# Changing a minibinder against an SH3b domain-containing protein

The target is an SH3b domain-containing protein from Hyphomicrobiales.

Target sequence: MKTMNPLKLGLVAAGLLVPGAAYAATSAIATTNLSMRTGPSAGYEVVDVIPDGGRVTVYGCLGGYNWCDVSWDGLRGWTSGNYLAYLGERYYRDPIPSIGVIIGVPIVRYDREVYFDRWYRHRGPEIRHDRHQHRQEVRQERREDRKAVRQERRDVIQERHDLRGARHDLRDARRHGENPRQERHQVHKEKRQLHQEKRQLDKARQDRRHDRHG

Starting binder sequence: MILVMSPFKLKSGEYELIFSIYDEETGETKVRSMLFDNEKDLRKYIKKMKKAAKKLEKKYGLTFKLNENL

Predicted starting complex, target first:
């Protein structure tokens, strides 16, 4: 990230004078046709669609970088951070969620009224609520819980395969009179990894049960 | 570069993930943090970072470590 200074006020849109608070925003590229929304979830209305390859400026993201506040083509809005790739010289084209903490993408919060007043003042009946939005968020959470359990099961299966392979390699090294030190180490490593993945699966299953009861 | 992730549960009920980012060439350490409303979101991001770490370690020679505090 390059040094910023307040004199970048010239990036302010015509007729709006907002003193820049300090830091150059992050340049990124959309890696798919990417919805830009009025807020940081799939329940918010789409303002526009950023084309695959569209360049954006990222001003900050929620914790975890799943949603980022961006500008594109003179518009301001929120996009999934998972489809943003960094355009800096180091970490070129790496996904923002992977390297955002390293390059210093700010973690910000979202307040709908403040954000709408600042960026969408003249979009009168865009505020639609509330129970419908909540239901969509619950449905999305349940879908993500199921996906998380599925992914954790795949990770356990993969580690079982890796452990089996490591044991096979150890057996082959012993059969051929080779020094098995490296292979023995690998078996221990894969055993630890498998134990960790089983704990993660148990936690994902517990989360799914809690969300169904709450 | 050495990146250490440390998760904490706050009295508010929120979860904090603190990153210590040490640049071996300059000797500088940067500390960054982020908040999560619940443990599930924290664990999802930590898992994402562990997967990304394998690629970043290979591509850039970074070292990732997770301190298990929870």

All structures and binding effects described here come from computation, not from measurement.

## The binder's helix and nearby positions

K48, in the binder's helix, hydrogen-bonds to the target's N66 and N82. Does changing K to Y at position 48 give better predicted affinity than the starting design has? Yes, and this variant becomes the best design so far.

Y48 rests against the target's P97 and S98 and hydrogen-bonds to the S98 backbone. The binder shifts, and its K40 loses salt bridges to the target's E141 and D145 and contact with D207. Tyrosine probably suits this spot because it offers both a flat ring for the proline and a hydrogen-bonding group.

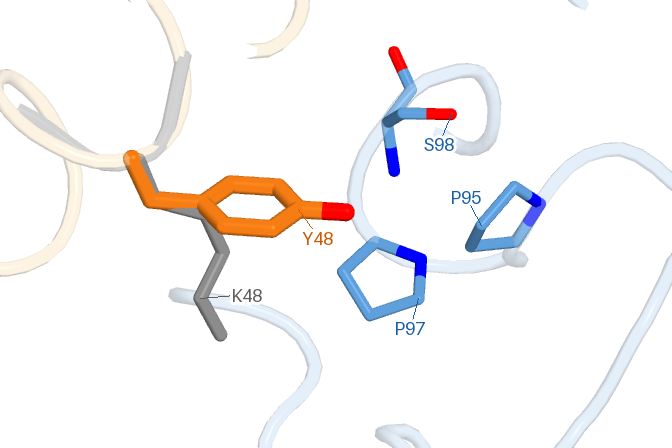
K to Y at binder position 48 near the target's P95, P97 and S98, with the old side chain gray, the new one orange and target residues blue. Throughout, dashed lines are the polar contacts of just the one model drawn; a bond that most other predictions lack is treated as absent in the text.

The binder's K44, also in the helix, has no lasting contact with the target. Is binding preserved on changing K to A at position 44? Yes, predicted binding is essentially preserved, and the best design so far stands. The binder's placement shifts, but A44 makes no lasting contact either, so the lysine probably contributes little.

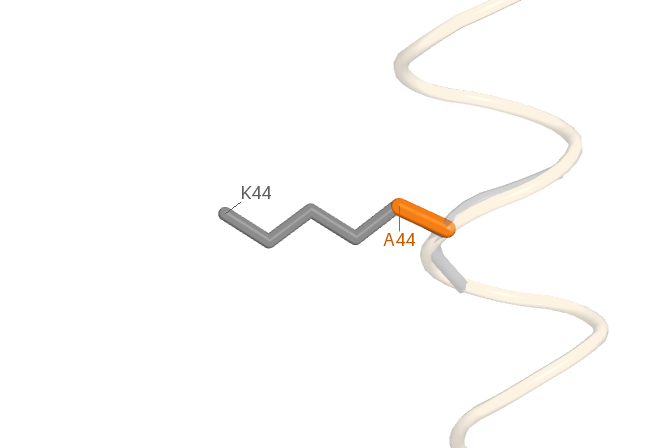
K to A at binder position 44, with no target residue close enough to draw.

The binder's L3, in the first strand, lies against the target's I102. Its loop residue D37 has no stable contact, and its helix residue L56 covers the target's S98 and I99. Is it a good or bad idea to combine L to N at position 3, D to F at position 37 and L to A at position 56? A bad idea: predicted binding drops sharply, and the variant is discarded.

No reliable bound structure emerges, so new contacts cannot be read. Losing two leucines that cover nonpolar target side chains is a plausible cause, but the three effects cannot be separated.

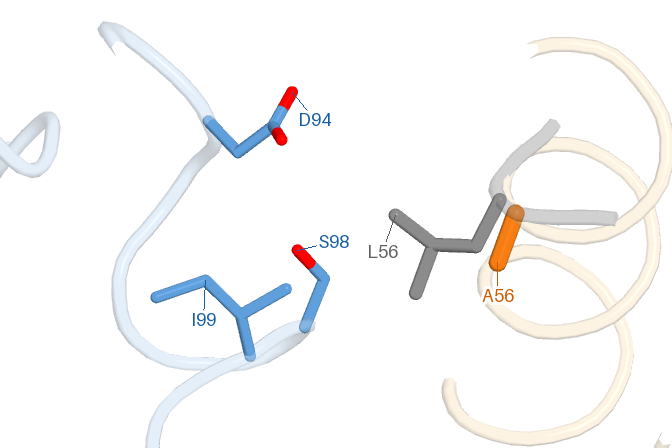
L to A at binder position 56, overlaid near the target's D94, S98 and I99.

The binder's loop residue L62 only grazes the target's Y91 and I102. What is the verdict on L to K at position 62? Neutral: predicted binding is about unchanged, and L62 stays.

K62 sits near the target's R90, another positive charge. As the binder shifts, its D23 forms a salt bridge with R90, its A52 meets the target's S98 and its F64 meets I102, while its L56 leaves S98. These gains and losses may roughly cancel.

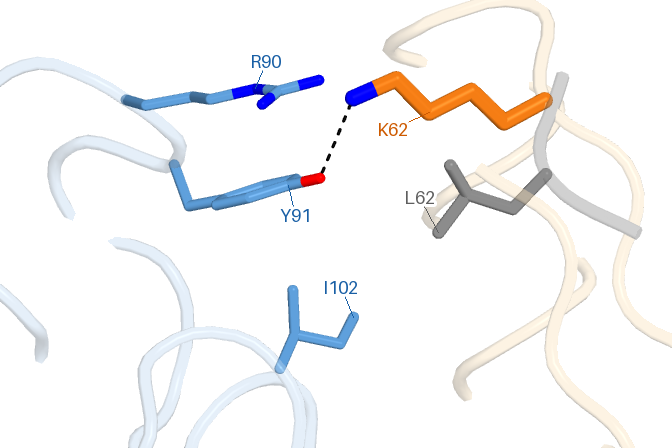
L to K at binder position 62, near the target's R90, Y91 and I102.

In the binder's helix, M49 leans on the target's S98. Would M to Q at position 49 make the binder hold the target any differently? No, essentially no differently in the prediction, so M49 is retained. The binder repositions and Q49 hydrogen-bonds to the S98 backbone, apparently an even trade of a nonpolar contact for a polar one.

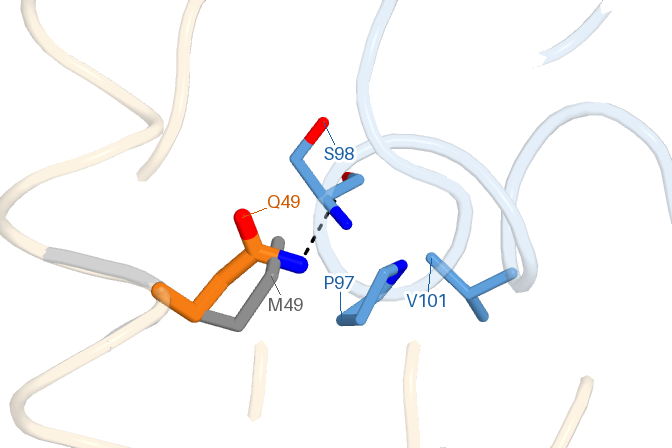
M to Q at binder position 49, near the target's P97, S98 and V101.

## The third strand and the far end of the helix

The binder's L35, in the third strand, skims the target's G63 and R109. Its helix residue E57 has no lasting contact, and its L62 grazes the target's Y91 and I102. How should a variant with L to W at position 35, E to K at position 57 and L to I at position 62 rank against the best design so far? Above it in predicted binding, so all three changes are carried forward.

W35 lies against the target's I107 and I62 against its Y91, while K57 makes no stable contact. The binder shifts, and its M49 comes off the target's S98. Better coverage of nonpolar surface may explain the gain, though no single change can be credited.

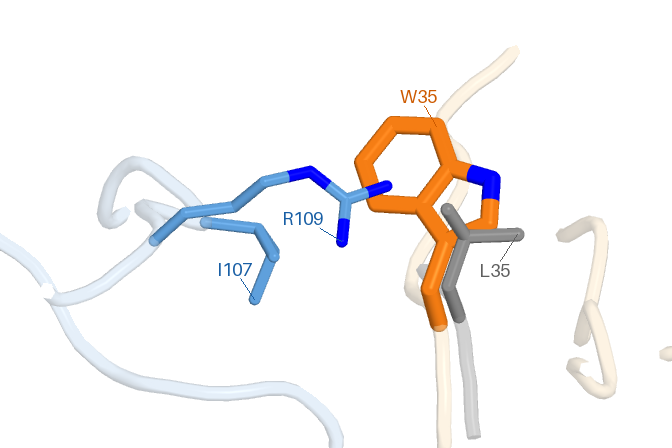
L to W at binder position 35, near the target's I107 and R109.

The binder's M1, in a loop, contacts the target's I102, its L56 covers S98 and I99, and its I62 meets Y91. Does combining M to Q at position 1, L to D at position 56 and I to V at position 62 give better affinity? No, predicted affinity is far poorer, and none of these changes is kept.

All three positions lose steady contact with the target. In the shifted complex, the binder's Y60 stops resting on the target's D94, although its M49 regains S98. Polar replacements probably suit the target's isoleucines poorly, and D56 might be repelled by the target's D94, but the blame cannot be assigned.

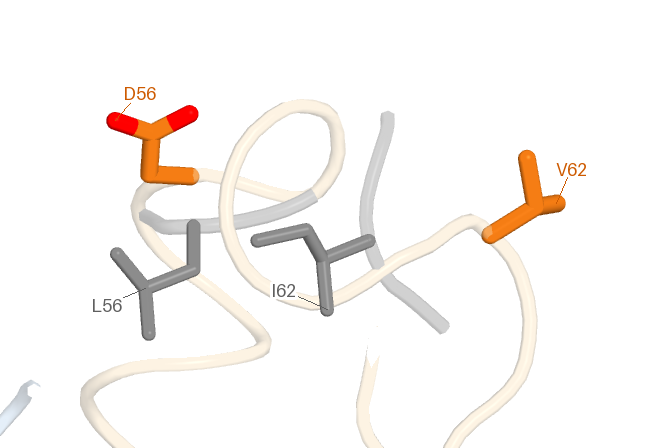
L to D at binder position 56 and I to V at position 62, with no target residue close enough to draw.

The binder's T29, in the third strand, has no consistent target contact. Is binding preserved with T to K at position 29? Yes, it is expected to be much the same, and T29 stays. K29 finds no partner either, which likely explains the tolerance. The binder's M49 returns to the target's S98 without evident benefit.

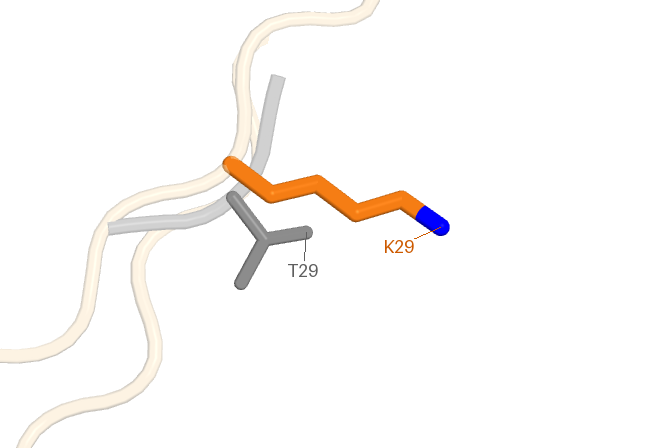
T to K at binder position 29, with no target residue close enough to draw.

The binder's M34, in the third strand, nestles against the target's G63, Y65 and I107. In its helix, A52 brushes the target's S98 and L56 covers S98 and I99. Are M to L at position 34, A to L at position 52 and L to A at position 56 together a good or bad idea? A bad idea: computed binding falls steeply, and the variant is set aside.

The complex is too uncertain to show contacts. Branched L34 may fit less well than flexible methionine, L52 may crowd the target, or A56 may leave a gap. Any of these could contribute.

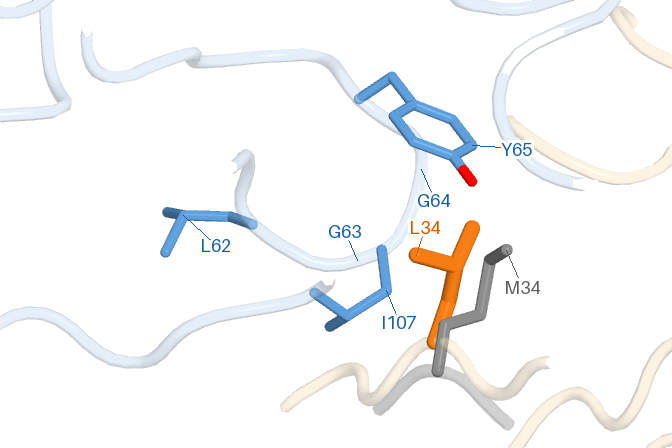
M to L at binder position 34, overlaid near the target's L62, G63, G64, Y65 and I107.

## Around the target's V101, I107 and Y91

F19, in the binder's second strand, rests on the target's V101. What is the verdict on F to W at position 19? Neutral, with predicted binding about the same, so F19 remains. W19 rests on the same valine, and the binder's M49 regains the target's S98. Either aromatic ring seems sufficient to cover V101.

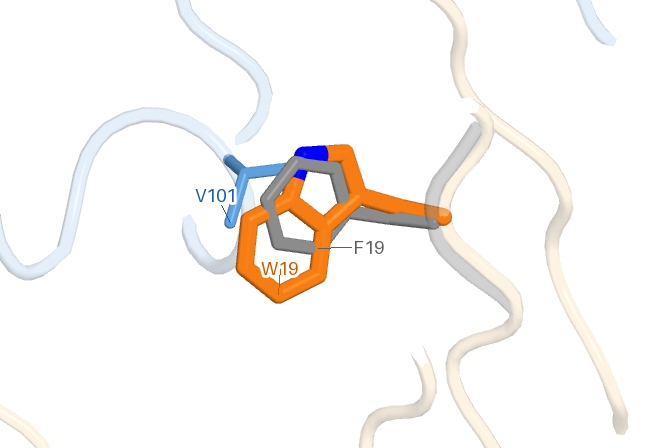
F to W at binder position 19, beside the target's V101.

The binder's M34 contacts the target's G63, Y65 and I107. Would M to F at position 34 alter binding? Yes, the variant is predicted to bind more weakly, and M34 is kept.

F34 holds those contacts and adds the target's G64 and V101. The binder's R32 gains a hydrogen bond to the target's I102 backbone, and its M49 meets S98. However, the binder's W35 loses the target's I107, and its Y45 loses its packing against P97. The rigid ring appears to make its extra contacts at the expense of more useful ones nearby.

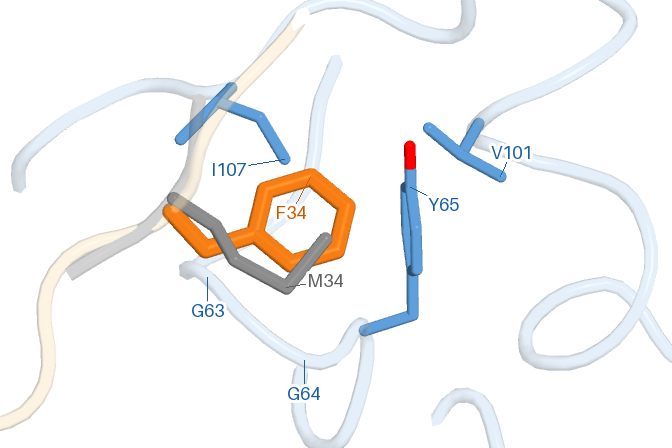
M to F at binder position 34, among the target's G63, G64, Y65, V101 and I107.

The binder's I62 lies against the target's Y91. How should I to V at position 62, on its own, rank against the best design so far? Level with it in predicted binding, so I62 stays.

The shorter valine loses steady contact with Y91, suggesting that this contact matters little. That points to positions 1 and 56 as the likelier causes of the earlier drop in the variant containing V62.

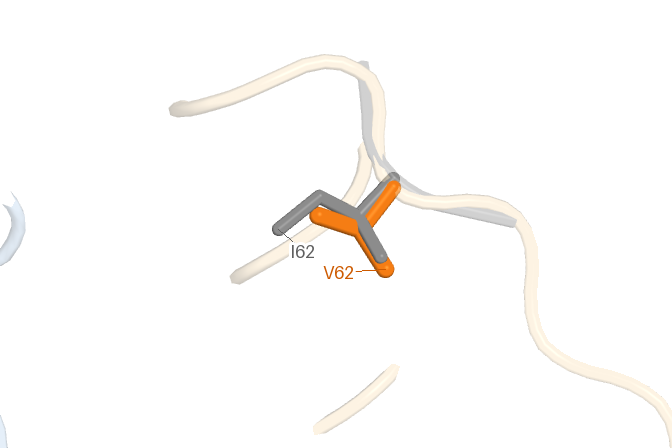
I to V at binder position 62, with no target residue close enough to draw.

## Around the target's glycine loop, P97 and S98

Y45, in the binder's helix, contacts the target's G64, Y65 and P97 and hydrogen-bonds to the P97 backbone. Does Y to L at position 45 give better affinity? No, predicted affinity is much poorer, and Y45 is retained.

No dependable bound arrangement is found. Leucine lacks both the ring and the hydroxyl, so it probably cannot bridge these two parts of the target. Which feature matters more is unresolved.

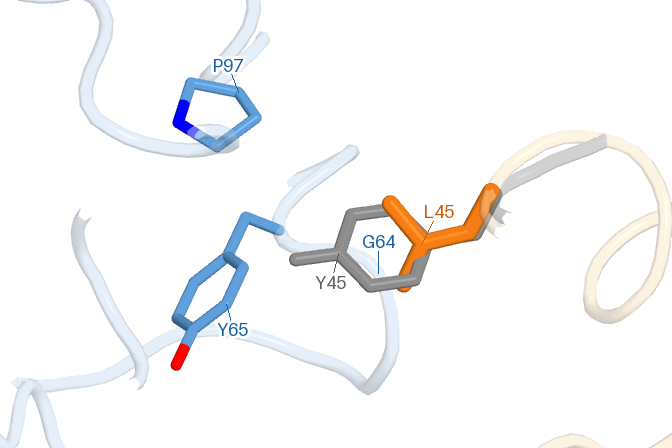
Y to L at binder position 45, overlaid near the target's G64, Y65 and P97.

The binder's A52 makes only glancing contact with the target's S98. Is binding preserved with A to V at position 52? Yes, it is essentially preserved in the prediction, and A52 stays. V52 sits more fully against S98, so there seems to be room for a slightly larger side chain but little reward.

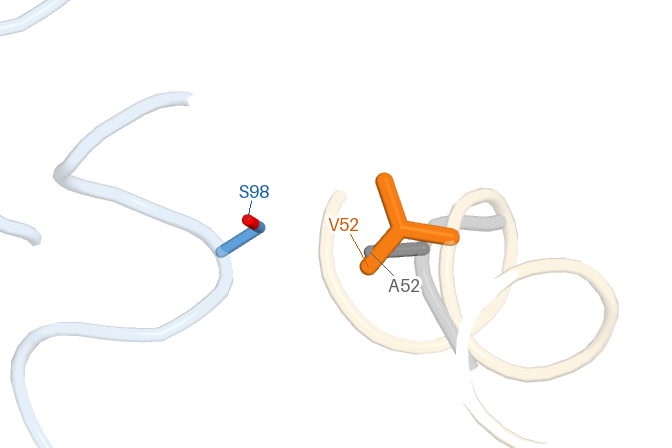
A to V at binder position 52, beside the target's S98.

F36, in the binder's third strand, lies over the target's G63 and G64. Is F to V at position 36 a good or bad idea? A bad idea: modelled binding falls a long way, and F36 is kept.

The variant's placement on the target is unreliable. Glycines leave their backbone exposed for a flat ring to lie on, and valine is probably too short to do the same.

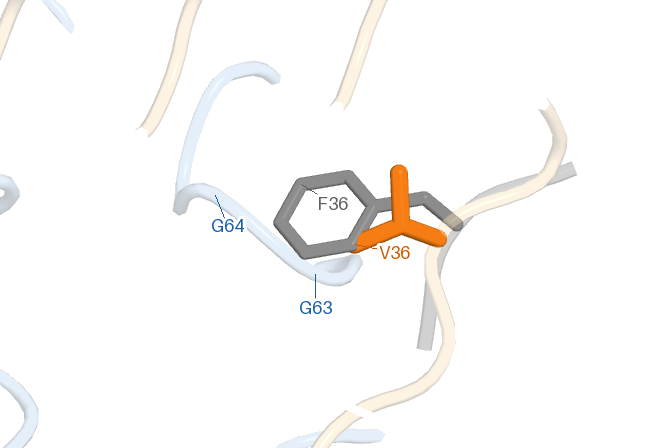
F to V at binder position 36, overlaid near the target's G63 and G64.

The binder's R32, in the third strand, touches the target's V101 and G104 and hydrogen-bonds to the V101 backbone. Its M34 contacts G63, Y65 and I107, while its Y45 spans G64, Y65 and P97 and hydrogen-bonds to the P97 backbone. What is the verdict on R to L at position 32, M to L at position 34 and Y to V at position 45 together? Strongly unfavourable, with far weaker predicted binding, so the variant is dropped.

There is no trustworthy complex to inspect. The new side chains can make neither hydrogen bond. Since replacing Y45 with leucine is already very costly, losing that tyrosine could be enough, leaving the effects at 32 and 34 unknown.

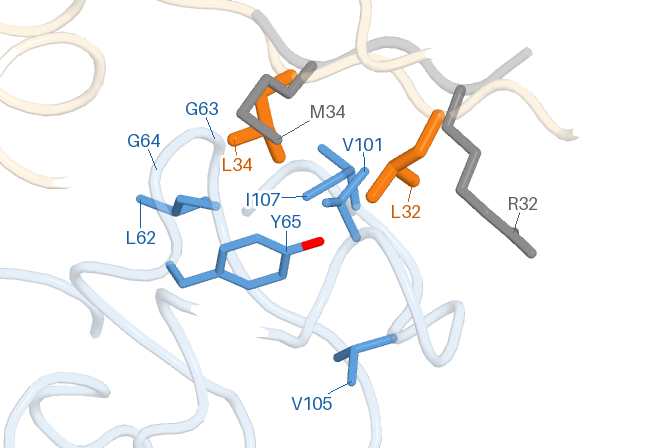
R to L at binder position 32 and M to L at position 34, overlaid near the target's G63, G64, Y65, V101 and I107.

## The whole interface

The best design overall carries L to W at position 35, K to Y at position 48, E to K at position 57 and L to I at position 62. It is predicted to bind far better than the starting design, with a confidently modelled interface.

Final binder sequence: MILVMSPFKLKSGEYELIFSIYDEETGETKVRSMWFDNEKDLRKYIKYMKKAAKKLKKKYGITFKLNENL

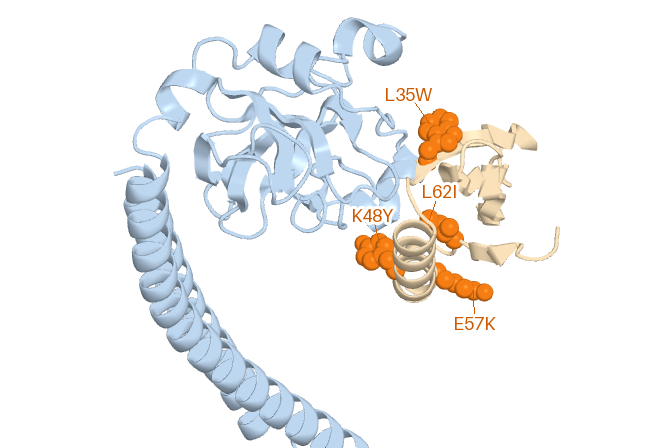
The final complex, with the target pale blue, the binder pale orange and side chains that differ from the start shown as orange spheres.

The predictions favor a binder that covers the target's G63 to Y65 loop and its P97 to I102 helix with aromatic and nonpolar side chains, supported by hydrogen bonds to the target's backbone. Single changes give the clearest evidence: phenylalanine at binder position 36 over the glycines, tyrosines at 45 and 48 around the target's P97, and methionine rather than phenylalanine at 34.

Evidence from combined changes is less certain. It favors keeping the binder's W35 on the target's I107, its L56 on S98 and I99, its M1 and L3 on I102, and its R32 at the V101 backbone. Either F or W serves at binder position 19, and positions 29, 44, 49, 52 and 62 tolerate the single changes tried.

The predictions argue against small aliphatic replacements for the binder's F36 or Y45, and probably against shrinking or charging L56. They also caution against bulk that gains contacts by displacing its neighbours, as a ring at position 34 appears to do.